The target was acylphosphatase from Streptomyces.

Target sequence: MTVRRFHVEGTVQGGGFRPFVHRTAAELGLDGWVANVDGHVEGEVAGPEDAARSFAARLRGDAPPLARVRRVRLTDGTASPAPGFEVRPSTLAGR

Starting minibinder sequence: MDEEIVRRMRLRIEDYVNFLESSNMDPDELEEEYNDALNTLRRVLELYLERNGSPYDREVEDEIFAEARRRFRRVIERKRRRRRR

Computed backbone of the complex, before any changes:
Amino acid sequence: MTVRRFHVEGTVQGGGFRPFVHRTAAELGLDGWVANVDGHVEGEVAGPEDAARSFAARLRGDAPPLARVRRVRLTDGTASPAPGFEVRPSTLAGR
Amino acid sequence: MDEEIVRRMRLRIEDYVNFLESSNMDPDELEEEYNDALNTLRRVLELYLERNGSPYDREVEDEIFAEARRRFRRVIERKRRRRRR
């Protein structure tokens, strides 16, 4: 089991991107969460390492037609998320 | 309207239903997501019709969006009831 933080930059707020992230995590059996934060999308995924890598690859390559992904970063996650994949409130931190 | 386009639109409605169901947002943000979902679905439908050269059918479109509004609203109302506890 691996926990990874993901960070997505680009035109990814709106256009069905977070629903795409949610479905992709569900298809790969990953727990975690996603949110809009300060003009990007970020979250955590928890599950098998190969599933987490596949998740990042799909975000880079299979985004819905109205989204444009410029960058996907993965870093080590900090805590195990609750079971399931949650959509969290958007956060505007000012910058 | 091409049946494949209708199928794709219903799949995206299902994606949004699951997305809203899984959300931990307050009611005002959920209303914003509801409106964004409908706007996104309309733009995506326009893209599918244009790309496939498919004829527009107002009655089919109205049925698709009536279903979307009903399903999205049901999820949001269920969440409002749970939060009031």

All structures and binding effects described here were predicted by a model, and experiments might show something different.

## Variant 1: F19→W + S22→M + N24→M + E29→T

In the binder's first helix, F19 lay against target R18, P19 and V87, while S22 hydrogen-bonded to target H22 and V87. Loop residue N24 bonded to target E86 and V87, and second-helix E29 to target S90. Replacing all four brought a large predicted loss, and the starting design remained the running best. No reliable bound arrangement emerged, perhaps because of added bulk or lost side-chain hydrogen bonds.

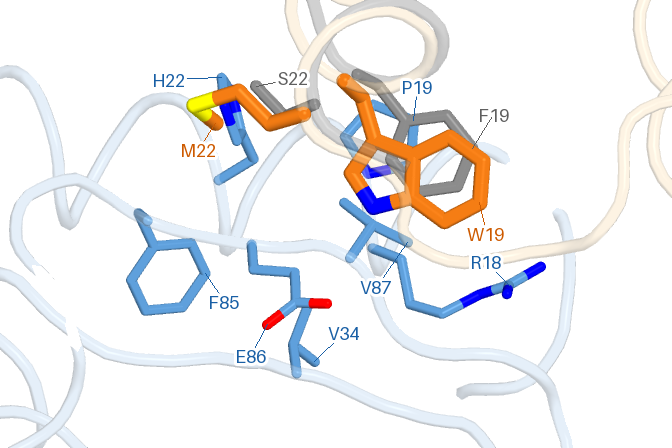
F19→W + S22→M overlaid on the earlier pose near target R18, P19, H22 and V87, with old side chains gray, new ones orange and target residues blue. The close-ups each come from a single predicted structure, whose polar contacts are dashed; the discussion ignores those that don't recur across predictions.

## Variant 2: M25→A + V44→T

Binder M25, in the loop, grazed target V87, R88 and P89, and second-helix V44 rested on target L66. The calculation strongly disfavored this pair and could not place the binder with confidence. Both edits removed hydrophobic surface, a possible cause of the loss.

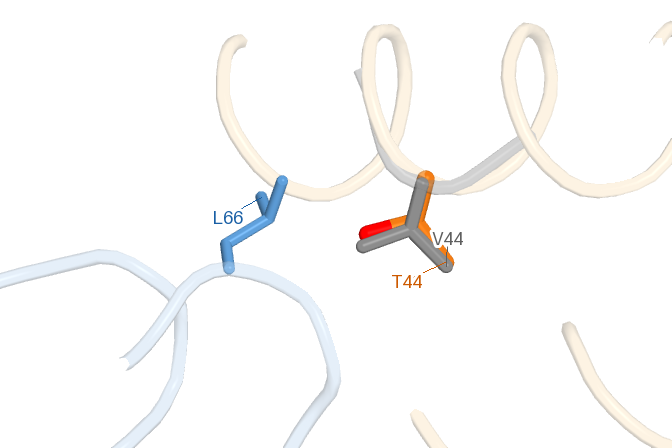
V44→T beside target L66, overlaid on the earlier pose.

## Variant 3: R12→V + L47→I

Binder R12, in the first helix, brushed target P64 and P65, while second-helix L47 sat against P65. The result was a predicted gain, and both edits entered the running best. V12 made no lasting contact, but I47 reached both P65 and L66 on the target. Isoleucine's branching may have suited this nonpolar loop, though removing the arginine could also have helped.

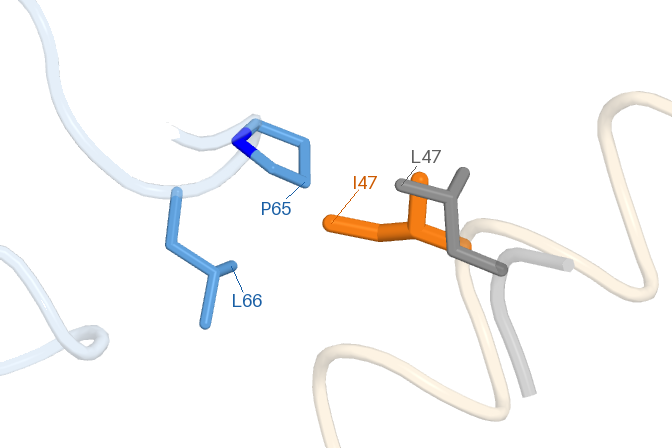
L47→I with target P65 and L66.

## Variant 4: R51→K

Farther along the binder's second helix, R51 only skimmed target P65. Swapping it for lysine left the prediction essentially unchanged, and the edit was not kept. K51 had no consistent target contact, suggesting that the arginine's light touch had contributed little.

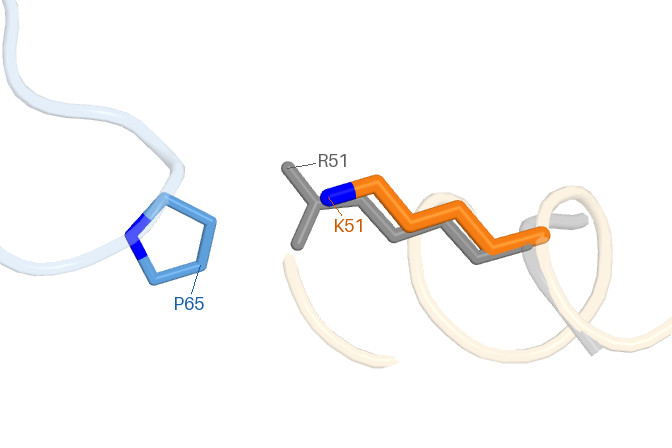
R51→K near target P65.

## Variant 5: F19→M + E33→K

Binder F19 nestled against target R18, P19 and V87, and second-helix E33 formed a salt bridge with that same R18. A large predicted loss ruled out the pair, which had no dependable pose. Lysine would put a positive charge near the target arginine, and methionine lacks phenylalanine's flat ring, so either edit could have been responsible.

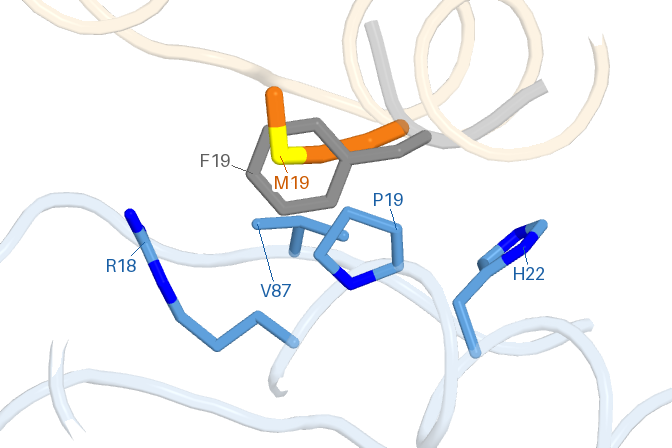
F19→M overlaid on the earlier pose, with target R18, P19, H22 and V87.

## Variant 6: S22→Q + E29→F + V44→P + Y48→F

Binder S22 bonded to target H22 and V87. Along the second helix, E29 met target P89 and S90, V44 met target L66, and Y48 met target P65. This variant was heavily disfavored and was dropped. Its placement was uncertain. Proline tends to disrupt helices, making it a natural suspect, but the other edits also altered interface residues.

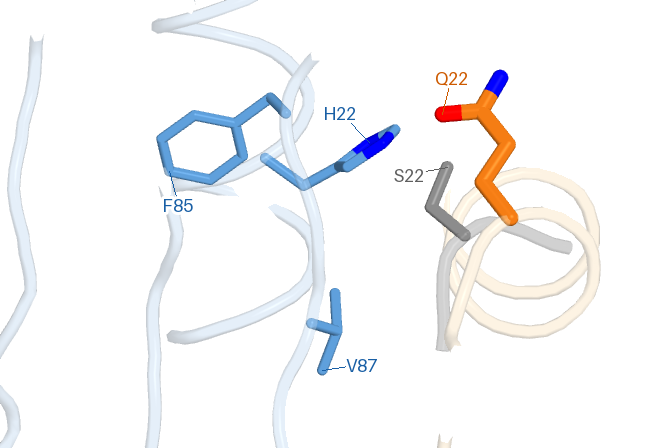
S22→Q overlaid on the earlier pose, with target H22, F85 and V87.

## Variant 7: F19→L + I47→L

Binder F19 covered target R18, P19 and V87, while I47 lay across target P65 and L66. Putting leucine at both positions produced a large predicted loss, leaving the running best in place. The model found no convincing complex. Since L47 had been compatible with the starting interface, losing the aromatic ring was the likelier cause.

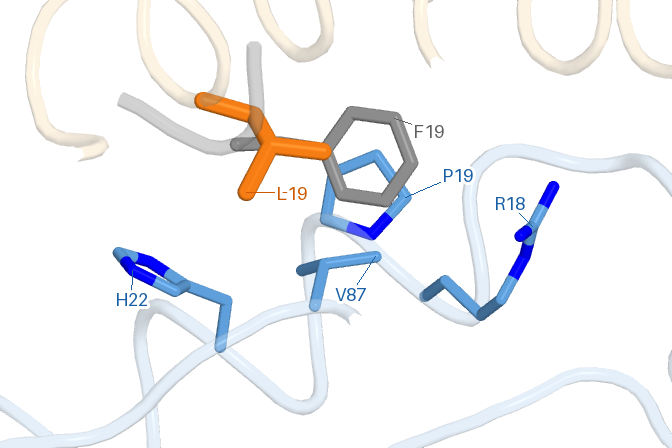
F19→L with target R18, P19, H22 and V87.

## Variant 8: S22→A

At the end of the binder's first helix, S22 leaned on target H22 and hydrogen-bonded to it, while its backbone bonded to that of target V87. The calculation favored alanine, which joined the running best. A22 gave up the hydrogen bond to the histidine but kept the packing and the backbone bond. The hydroxyl was apparently dispensable, and alanine's small size and preference for helices may have suited the site.

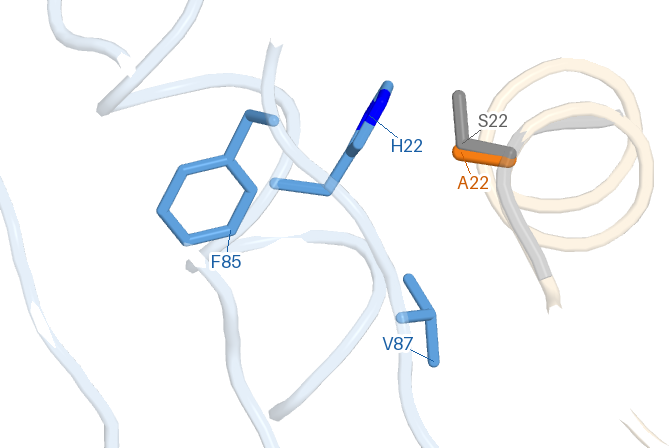
S22→A with target H22, F85 and V87.

## Variant 9: F19→D + E33→D

Binder F19 and E33 both engaged target R18, through packing and a salt bridge respectively. The two aspartates caused a large predicted loss and were discarded.

The binder adopted a different pose. D19 paired with target R18 and hydrogen-bonded to target N36 and the G14 backbone, while D33 met target G15 and L66 and bonded to the G16 backbone. These new contacts apparently could not replace the original fit around the phenylalanine.

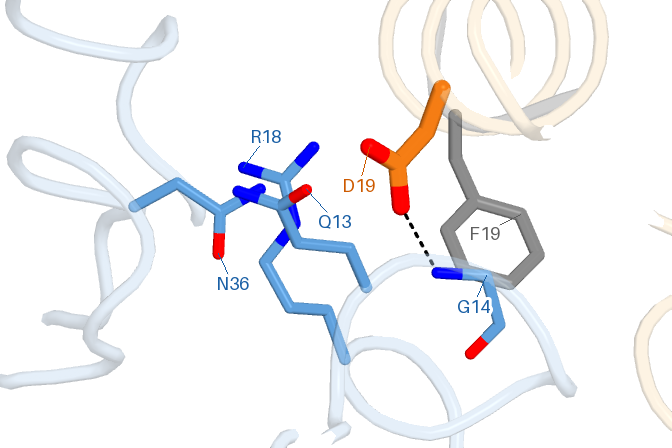
F19→D with target Q13, G14, R18 and N36, the old binder overlaid on the new pose.

## Variant 10: N18→Q + D36→Q + I47→R + R51→Y

Binder N18, D36 and R51 lightly touched target H22, G14 and P65, respectively, while I47 sat against target P65 and L66. The combination was strongly disfavored and was not retained.

Q18 still grazed target H22, Q36 brushed target R18, and Y51 had no stable contact. R47 reached target L66 but lay near target R68, suggesting charge repulsion. Elsewhere, binder Y16 lost its hydrogen bond to the target G16 backbone, another possible cost.

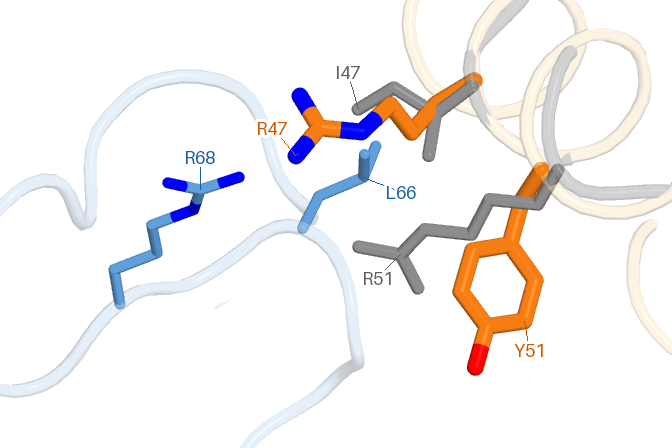
I47→R + R51→Y with target L66 and R68, the old binder overlaid on the new pose.

## Variant 11: V12→Q + V44→T

Binder V12 had no regular partner on the target, whereas V44 rested on target L66. The computed outcome was about even, so the running best stood. Q12 skimmed target G15 and P64, T44 only brushed target P65 and L66, and binder D15 gained packing against target P19. Small effects may have cancelled. Threonine's acceptability here suggested that variant 2 had suffered from M25→A or from its different sequence background.

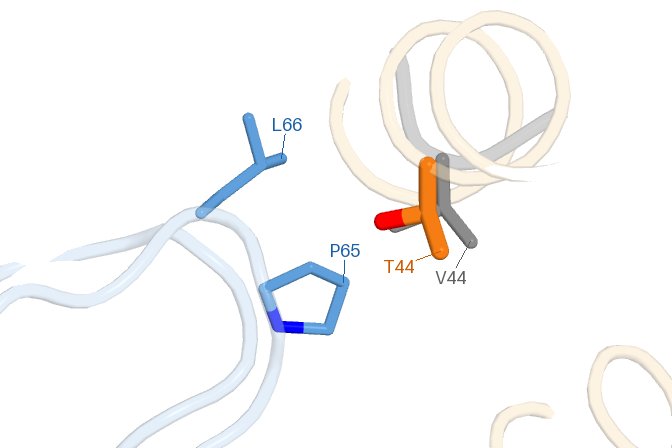
V44→T with target P65 and L66.

## Variant 12: E14→D + N24→L

Binder E14, in the first helix, made no persistent contact, while N24 hydrogen-bonded to target E86 and the V87 backbone. The calculation was indifferent to this pair, and it was set aside. D14 also stayed clear of the target. L24 kept the backbone bond and lay against target E86, so packing may have offset the lost side-chain bond.

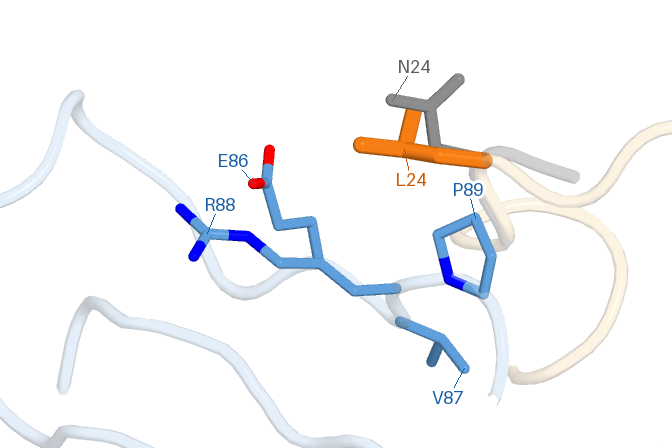
N24→L with target E86, V87, R88 and P89.

## Variant 13: N18→P + F19→Q

Binder N18 grazed target H22, and its neighbor F19 pressed against target R18, P19 and V87. The predicted loss was large, and neither edit survived. The binder could not be reliably positioned. Proline may have distorted the first helix, while glutamine put a polar group where the aromatic ring had been.

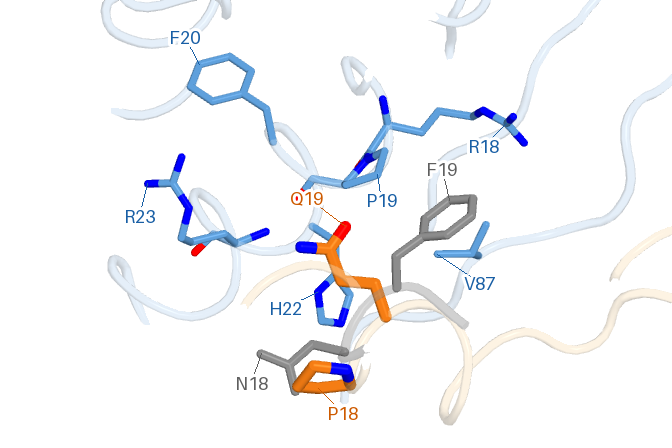
N18→P + F19→Q overlaid on the earlier pose, near target R18, P19, H22 and V87.

## Variant 14: Y16→F + N24→D

Binder Y16, in the first helix, lay over target G16 and P19 and hydrogen-bonded to the G16 backbone. N24 bonded to target E86 and V87. The calculation disfavored the variant, and the running best held.

F16 preserved the packing but lacked the hydroxyl for the hydrogen bond. D24 kept its backbone bond but set a negative charge against target E86. Either the missing bond or the repulsion could explain the loss.

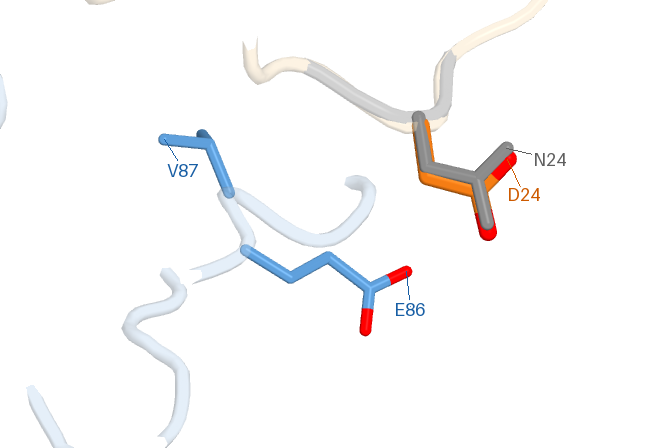
N24→D with target E86 and V87.

## Variant 15: Y16→S + A22→L

Binder Y16 spanned target G16 and P19, and A22 sat against target H22 while bonding to the V87 backbone. These edits were rejected after a large predicted loss, with no trustworthy pose to inspect. Serine was probably too short to stand in for tyrosine, and leucine may have crowded a site that had accommodated serine and alanine.

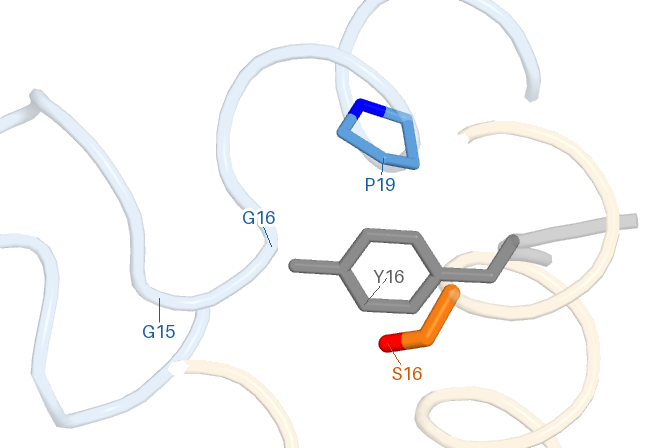
Y16→S with target G15, G16 and P19.

## Variant 16: D15→Q + N18→F + S23→E + N24→F

In the binder's first helix, D15 formed a salt bridge with target R23, and N18 brushed target H22. In the loop, S23 grazed target V87, and N24 bonded to target E86 and V87. The calculation strongly disfavored the set, which was dropped, and left its bound geometry unresolved. Possible causes included the lost charge pairing, the bulky rings and a new acid near target E86.

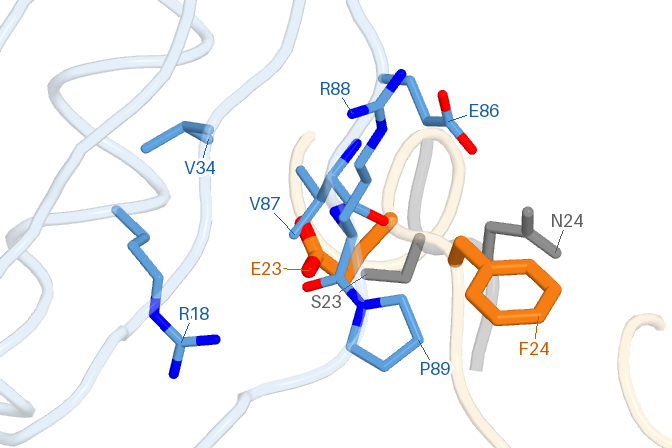
S23→E + N24→F overlaid on the earlier pose, near target R18, E86, V87 and P89.

## Variant 17: V12→Q + N24→L + V44→T + I47→Y

Binder V12 lacked a consistent contact, and N24 bonded to target E86 and V87. V44 touched target L66, and I47 met target P65 and L66. Together the edits gave a predicted gain and became the running best.

Q12 brushed target G15, G16 and P64, and T44 skimmed target P65 and L66. L24 rested on target E86 with its backbone bond intact, while Y47 lay against target P65. The first three edits had appeared in the neutral variants 11 and 12, and aromatic rings often pack well on proline. Tyrosine was therefore a plausible contributor, although no variant tested it alone.

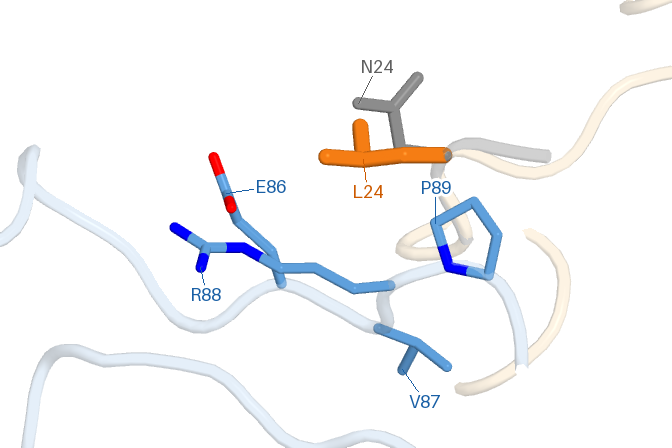
N24→L beside target E86, V87, R88 and P89.

## Variant 18: D15→V + N18→Q

Binder D15 lay against target P19 and R23, forming a salt bridge with the arginine, while N18 just reached target H22. A predicted loss followed, so the edits were not kept. V15 retained the packing without the charge pairing, and Q18 only grazed target H22 and R23. The missing salt bridge seemed the likelier explanation.

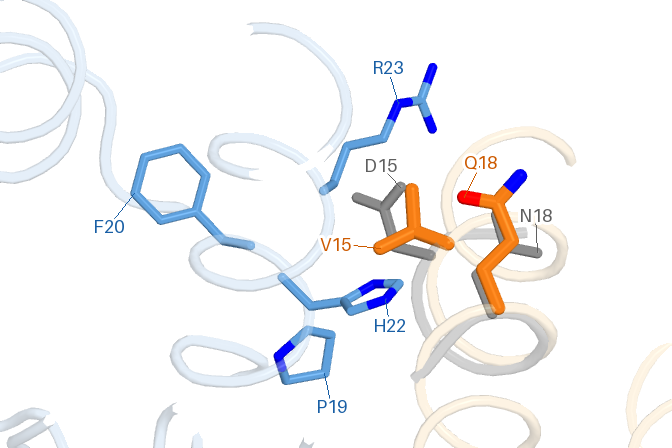
D15→V + N18→Q with target P19, F20, H22 and R23.

## The final design

Variant 17 was the overall best, with a large predicted gain over the start. It carried R12→Q + S22→A + N24→L + V44→T + L47→Y, and its interface was modelled with confidence.

Final sequence: MDEEIVRRMRLQIEDYVNFLEASLMDPDELEEEYNDALNTLRRTLEYYLERNGSPYDREVEDEIFAEARRRFRRVIERKRRRRRR

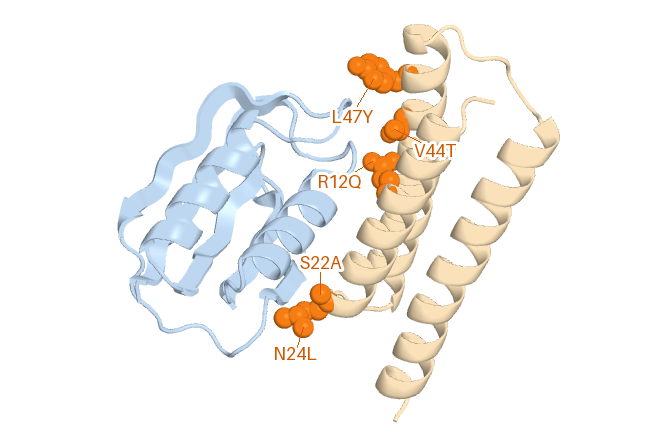
The final complex, with the target pale blue, the binder pale orange and side chains that differ from the start as orange spheres.

## What this target wanted from a binder

The predictions favored an aromatic center on the binder's first helix: F19 against target R18, P19 and V87, and Y16 over target G16 and P19 with its hydrogen bond intact. Every variant that replaced F19 suffered a large predicted loss, although each carried other edits too. Acids at binder positions 15 and 33 were favored as partners for target R23 and R18.

Around the binder's loop, the favored designs kept backbone bonds from positions 22 and 24 to target V87. Small alanine did best at 22, while 24 accepted asparagine or leucine. Binder M25 and E29 rested on target P89 in the final model, with E29 also bonding to the target S90 backbone.

Along the second helix, the best design placed T40 on target G15, R43 on target L66, and Y47 and Y48 on target P65. The calculation preferred a hydrophobic or aromatic side chain at binder position 47, and allowed some variation at 12, 14 and 51.

The features to avoid, inferred from disfavored combinations, were like charges near target R18, R68 or E86, prolines within the binder's helices, larger side chains at binder position 22, and removal of its central aromatic rings.